# A nanobody against a GreA/GreB elongation factor

An arginine reaches out from a beta strand of our target, a positive charge with a valine and an isoleucine for company. The protein is a GreA/GreB family elongation factor from Ramlibacter monticola, and our binder is a nanobody. Everything we say about binding is inferred from computed structures, with nothing measured.

Target sequence: MRAPHSGERKLTELDSVRLRKLTAAGAFPQLADILDDAQLLPSHAIPPDVVTMYARFVIRDLKLQRRQILVVCYPADADPSTGSISVLSPAGMGLIGRTVGALAQWTGPGGEETVAQIEGILFQPEATGDYVT

Starting nanobody: QVQLQESGGGLVQAGGSLRLSCAASGSISSFWKVGWYRQAPGKLRELVAAIQEGDLKSYADSVKGRFTISRDNAKNTVYLQMNSLKAEDTAVYYCNAESYRGNEITSYWGQGTQVTVSS

Structure prediction before any mutation:
């Protein structure tokens, strides 16, 4: 048995393949590290409490005690007005692959650190049988 | 507009059991999350158990294996079965339900029911 990575991320194999393309030529080394350390699962086997790509989920900012609904998406679909954040953003990298109850941390624009808890999943494509999103 | 009413609290000996009920004035299937919190004197309110979308259940570590959450959508009722009760389970237990609209989350709370576990 090998020791788990401290990040404790889970990704579908499909999401892993797609996300790896964003790291080509050494781009986004933090994302590459996440992919290298994540537990990879087939889409039908991913637990329903994992933040997968295009899952809709709730976080609580632990400093402000403020909740918000987010989706982690590919950059072309990002739209902050709807809570859709790029996986390449600090928040997207902090959240992708984490489970309900886990903490995520990132440094936002202006240098402010956020520590947030994932409180629940409102929608996960894989849980509805969508293995192609 | 949604009202939640807890029942089933009381005084019980350590090692005993209680079943809490929470009756909702509206359909509980319309909430993304329903559950139970508790607050002991001088402590912060803490999550005990919840049921989320897709019937995903979660429990605080301190109650795993002893407490079971369930719901009956036809009766608009959420239950908490509490077994092997300990003195540290003494608290006011609150029913909670949550909905959302757009990016805003709304919480609804019951008035609470006291559970007291004596040694």
């Amino acid at each position: 048995m090998r020791a788990p990575h401290s990040g404790e991320r889970k990704l579908t194999e499909l999401d892993s393949v797609r996300l790896r393309k964003l790291t080509a030529a050494g781009a986004f080394p933090q994302l590459a590290d996440i992919l290298d350390d994540a537990q990879l699962l087939p889409s039908h086997a991913i637990p329903p409490d994992v933040v997968t790509m295009y899952a809709r989920f709730v976080i609580r900012d632990l400093k402000l005690q403020r909740r918000q609904i987010l989706v982690v998406c590919y950059p072309a679909d990002a739209d902050p007005s709807t809570g859709s954040i790029s996986v390449l953003s600090p928040a997207g990298m902090g959240l992708i692959g984490r489970t309900v109850g886990a903490l995520a941390q990132w440094t936002g624009p202006g240098g402010e650190e956020t520590v947030a808890q994932i409180e629940g999943i409102l929608f996960q494509p894989e849980a509805t049988g969508d293995y192609v999103t | 507009q949604v009202q939640l009413q807890e029942s089933g609290g009381g005084l019980v000996q350590a090692g005993g059991s209680l079943r809490l009920s929470c009756a909702a004035s509206g359909s509980i299937s319309s909430f993304w999350k329903v559950g139970w919190y508790r607050q002991a004197p001088g402590k912060l309110r803490e999550l005990v158990a919840a049921i989320q979308e897709g019937d995903l259940k979660s429990y605080a570590d301190s109650v795993k294996g002893r407490f079971t959450i369930s719901r009956d959508n036809a009766k608009n009722t959420v239950y908490l079965q509490m077994n092997s009760l300990k003195a540290e389970d003494t608290a006011v237990y609150y029913c909670n339900a949550e909905s959302y609209r757009g990016n805003e989350i709304t919480s609804y709370w019951g008035q609470g029911t006291q559970v007291t576990v004596s040694s």

Numbering runs sequentially along each chain and follows no antibody scheme. That arginine is the target's R67, and it forms a salt bridge with E98 in the nanobody's CDR3 loop. Each design makes one mutation in the nanobody and is compared with the current lead, our best design so far.

## CDR3 across the strands

We begin with I105V, which shortens a CDR3 isoleucine lying against the target's V58, R67 and I69. The mutation is predicted to be harmless, though no gain, and we keep the starting design. Valine reaches only I69 and the pose shifts. The nanobody's Y100 leaves I69, while its K33 and Y37 form hydrogen bonds with the target's E119, which may offset the losses.

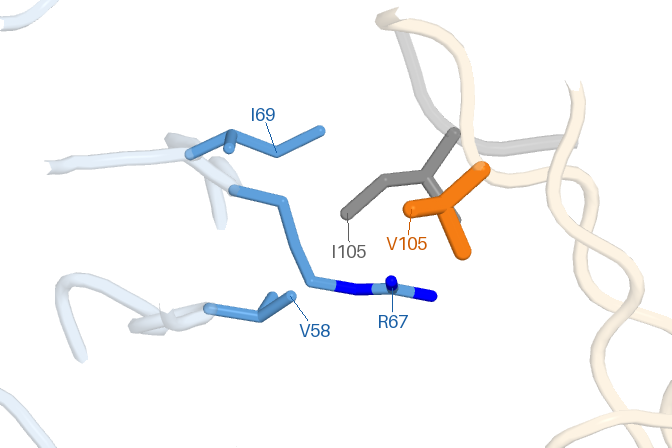
I105V beside target V58, R67 and I69, with the old side chain gray, the new one orange and target residues blue, as in all the close-ups. Throughout, dashed lines are the polar contacts of just the one model drawn; the discussion ignores those that don't recur across predictions.

Nearby in the loop, N103P replaces an asparagine that hydrogen bonds to the target's R56. The modelled interface deteriorates sharply, and the prediction no longer places the nanobody reliably. Proline restricts the backbone and has no amide hydrogen to donate, so it probably disturbs the shape of the loop.

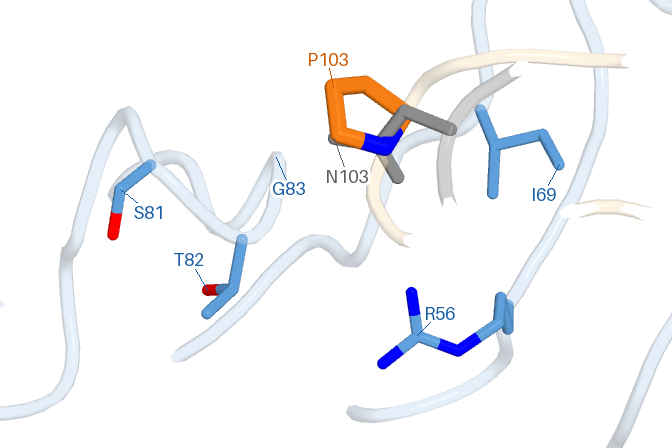
N103P with target R56, I69 and S81 to G83.

What about S107N, at a CDR3 serine hydrogen bonded to the target's R67? This one is predicted to be harmless, and the current lead stays. Asparagine only grazes R67, suggesting that the bond is dispensable. Elsewhere, the nanobody's Q52 bonds to the backbone of target E119 and its L56 meets target V100, while its K33 comes close to the like charge of R67.

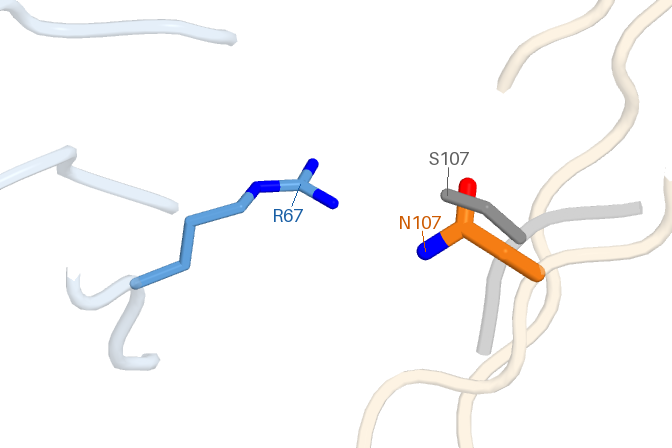
S107N next to target R67.

## CDR2 and the neighboring loops

S58I puts isoleucine in place of a CDR2 serine that has no consistent contact with the target. The modelled interface improves, giving us a new lead. I58 just brushes the target's V100, the nanobody's Q52 gains the E119 backbone bond, and K33 again nears R67. Those last two changes also accompany S107N without benefit, so the contacts leave this gain largely unexplained.

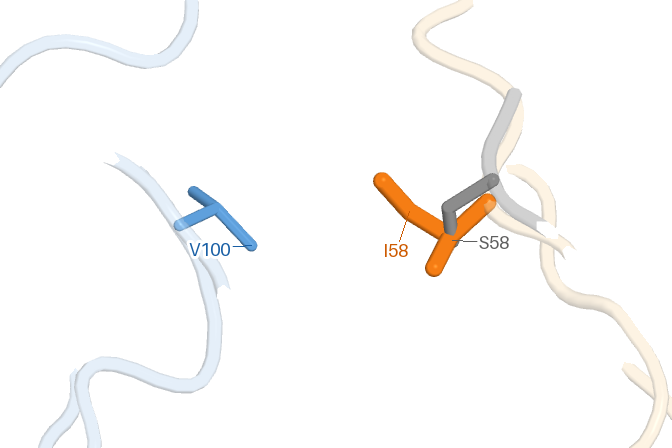
S58I near target V100.

The nanobody's L56 rests against D49 in a target loop, and L56I moves the branch in its side chain. The modelled interface holds steady, so we keep leucine. Isoleucine touches the target's P48 as well as D49, but either nonpolar shape seems to serve.

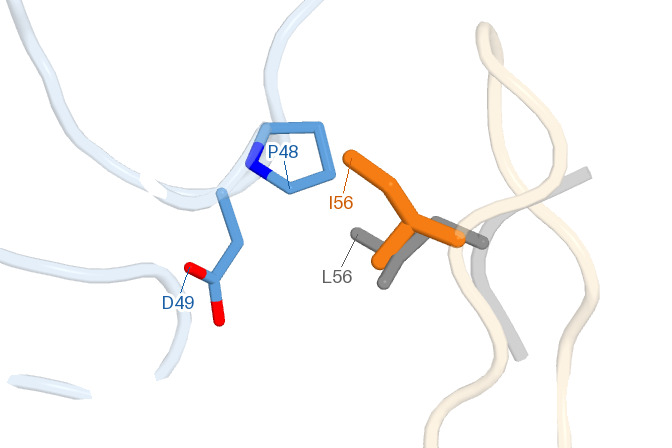
L56I alongside target P48 and D49.

## Along the strands, from R67 to L122

Back in CDR3, S107R swaps the serine bonded to the target's R67 for arginine. The prediction is that this is harmful. The new side chain brings its positive charge close to R67, and since neutral asparagine is tolerated here, repulsion is the likely cause.

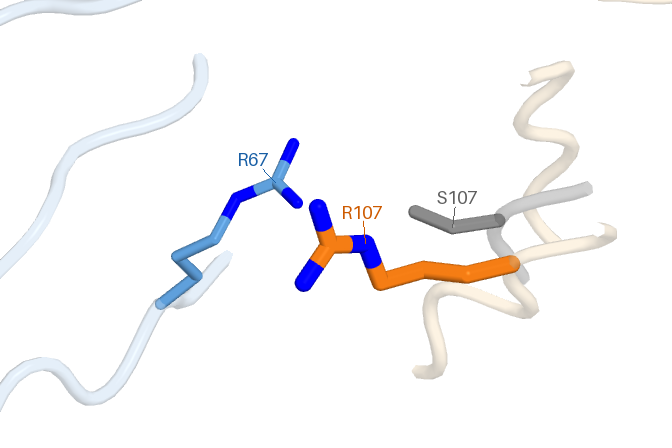
S107R and target R67.

E53D shortens a CDR2 glutamate that lightly touches the target's I121 and L122. Here the modelled interface deteriorates. Aspartate retains only a faint contact with L122, although the nanobody's Q52 gains a bond to the I121 backbone. The charge is the same, so reach may matter, but such light contacts are thin evidence.

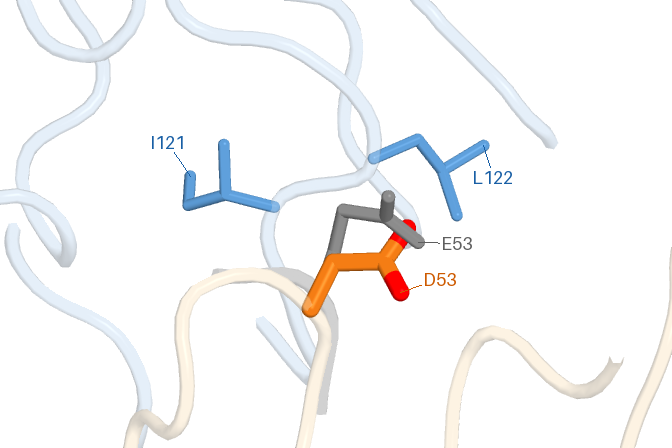
E53D by target I121 and L122.

In CDR1, W32 lies over the target's V58, G120 and L122, and W32F gives it a smaller aromatic ring. The mutation is predicted to be very harmful, leaving no dependable pose. Glycine has no side chain, so G120 presumably leaves room that the broad tryptophan fills and phenylalanine cannot.

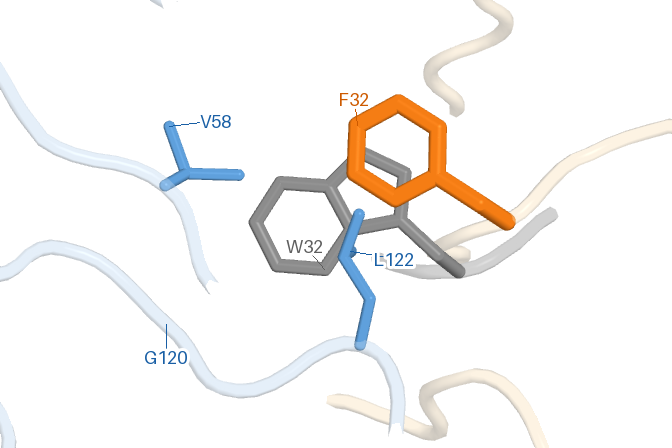
W32F over target V58, G120 and L122.

Now take the salt bridge with the target's R67, where E98D shortens the nanobody's acid by one carbon. The modelled interface deteriorates badly. The bridge survives, but aspartate sits near the target's negative E119, and the pose shifts. The nanobody's Y37 gains hydrogen bonds to R67 and E119, and its W32 trades V58 for I121. Its Q52 loses the E119 backbone, and Y100 loses I69. Keeping the bridge with a shorter arm apparently pulls the other contacts out of place.

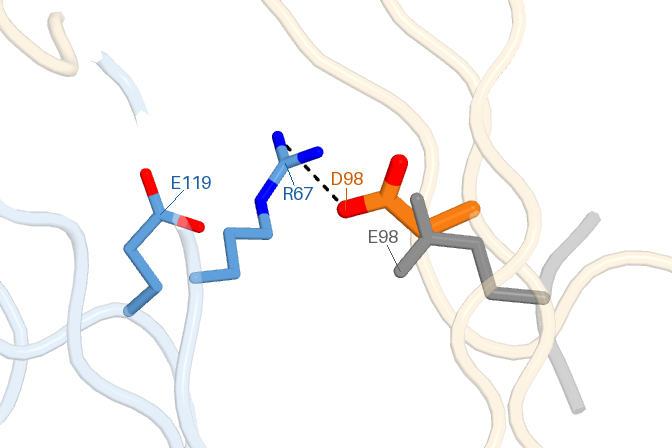
E98D with target R67 and E119.

## The CDR3 tip and the short helix

In the current lead, the nanobody's N103 hydrogen bonds to the target's R56 and to the backbone of T82, and also leans on that helical threonine. We try N103S. It is predicted to be harmless, and the lead is unchanged. Serine merely skims R56 and I69, so the asparagine's bonds seem to add little overall, perhaps because water satisfies these groups just as well.

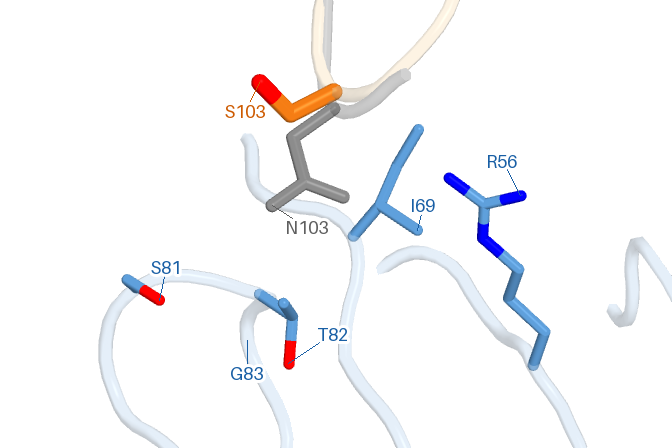
N103S among target R56, I69 and S81 to G83.

N103L replaces that same asparagine, bonded to R56 and T82, with a nonpolar residue of similar size. The modelled interface improves, and we carry L103 forward with I58. Leucine settles against the target's I69, T82 and G83, while the nanobody's G102 loses its backbone bond to R56. Burying nonpolar surface appears to be worth more here than the polar contacts.

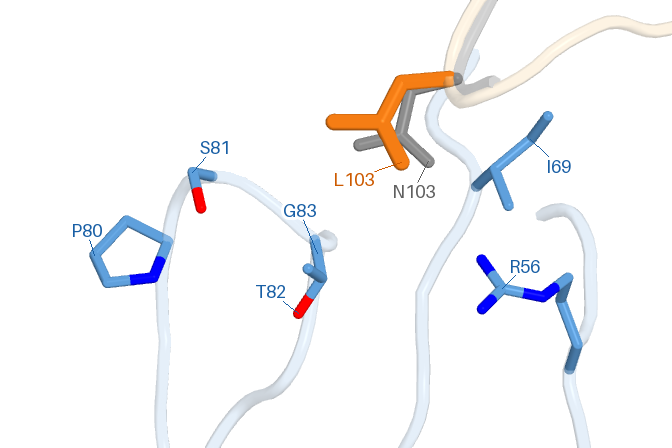
N103L amid target R56, I69 and P80 to G83.

## The face of the sheet

E98T exchanges the glutamate paired with the target's R67 for a short, neutral side chain. The result is predicted to be severely harmful, with no convincing placement of the nanobody. Threonine cannot form a salt bridge, and together with the aspartate result, this suggests that the position needs both charge and length.

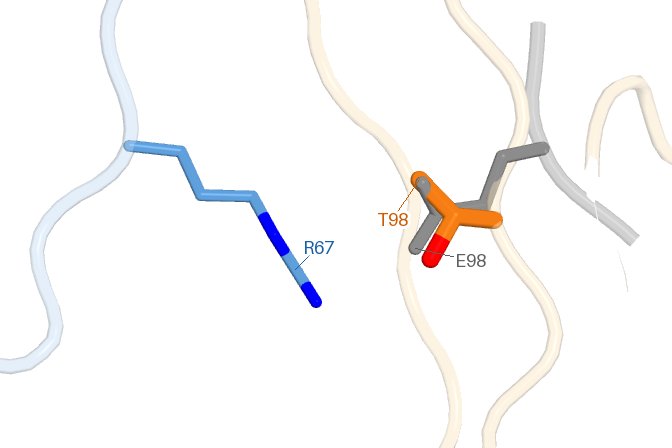
E98T near target R67.

With W32L, leucine replaces the tryptophan covering the target's V58, G120 and L122. The modelled interface deteriorates drastically, and the pose becomes uncertain. Leucine, like phenylalanine, is hydrophobic but smaller than tryptophan, which again points to a need for the broad ring.

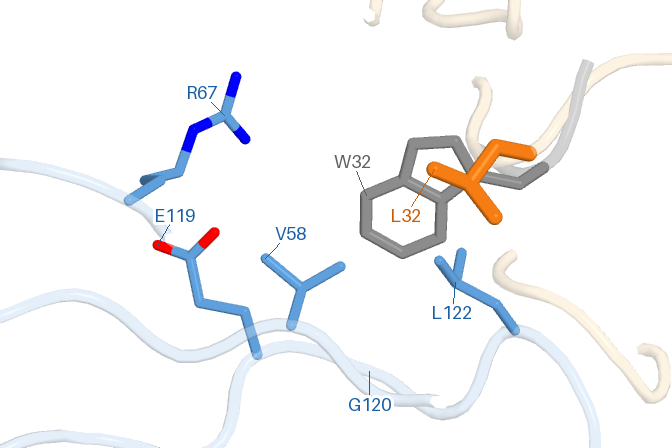
W32L, laid onto the earlier design's pose, with target V58, R67, E119, G120 and L122.

## From E119 to the far helix, and back to I69

Q52G removes the CDR2 side chain that hydrogen bonds to the backbone of the target's E119. We see the modelled interface deteriorate greatly. Glycine makes no lasting contact, and the nanobody's L103 loses G83, although its E53 settles on L122. Glutamine probably anchors CDR2 to the strand, and glycine may also loosen the loop.

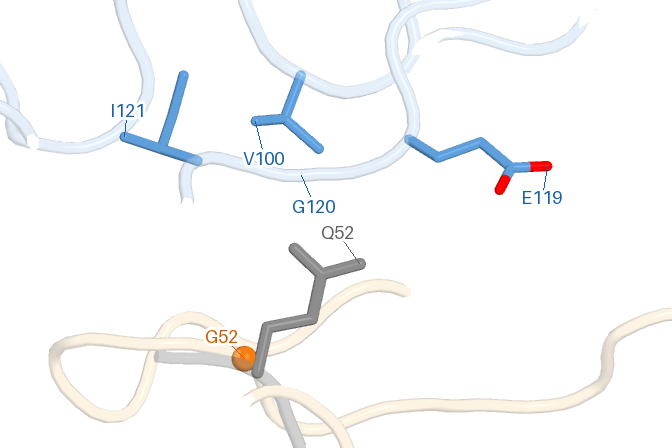
Q52G with target V100 and E119 to I121.

G54Y adds a large side chain at a CDR2 glycine that makes no regular contact with the target. The mutation is predicted to be helpful and joins the current lead. Tyrosine nestles against the target's P48, F123 and A127 and hydrogen bonds to the backbone of Q124, while the nanobody's E53 presses on L122. The ring seems to exploit an unused nonpolar patch, with a partner for its hydroxyl close by.

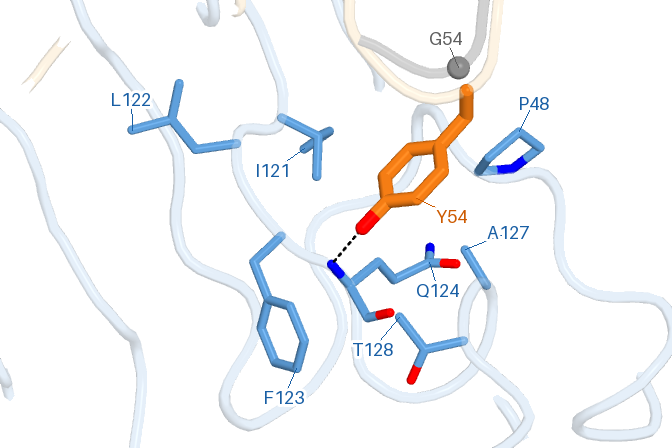
G54Y among target P48, I121 to Q124, A127 and T128.

I105T puts a smaller, polar residue in place of the CDR3 isoleucine touching the target's V58, R67 and I69. The modelled interface deteriorates, so isoleucine stays. Threonine reaches only I69, just as valine does. Since valine is tolerated, albeit in an earlier lead, the likely problem is a hydroxyl in greasy surroundings.

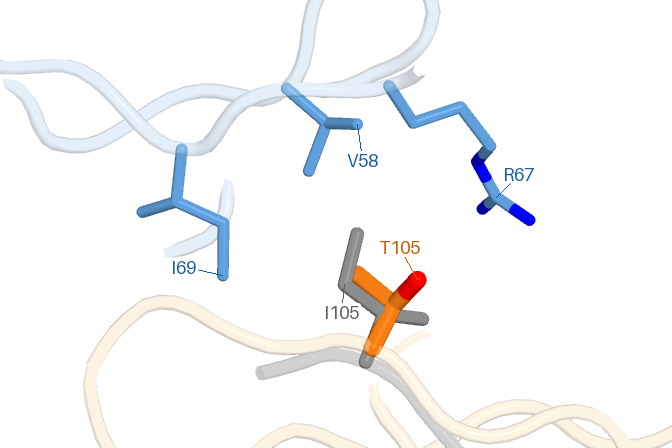
I105T against target V58, R67 and I69.

## What this surface asks of a binder

Our best design combines S58I, N103L and G54Y. Its modelled interface is confidently predicted and greatly improved over the start.

Final nanobody: QVQLQESGGGLVQAGGSLRLSCAASGSISSFWKVGWYRQAPGKLRELVAAIQEYDLKIYADSVKGRFTISRDNAKNTVYLQMNSLKAEDTAVYYCNAESYRGLEITSYWGQGTQVTVSS

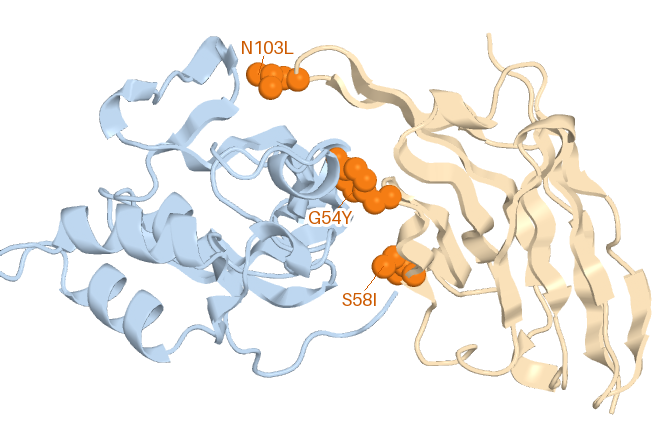
The whole final complex, with the target pale blue, the nanobody pale orange and side chains that differ from the start as orange spheres.

The predictions favor three anchors on the nanobody: tryptophan at 32 over the target's V58, G120 and L122, glutamate at 98 reaching R67, and glutamine at 52 bonding to the strand backbone at E119.

Around these, they favor covering nonpolar surface, with tyrosine at 54 against the target's P48, F123 and A127, leucine at 103 against I69, T82 and G83, and a branched hydrophobic residue at 105. Isoleucine is preferred to serine at 58, for unclear reasons, and position 56 accepts leucine or isoleucine. The side-chain hydrogen bonds at 103 and 107 appear expendable.

The predictions argue against shrinking any anchor, shortening the acid at 53, or placing proline at 103 or polar threonine at 105. At 107, they favor keeping positive charge away from the target's R67.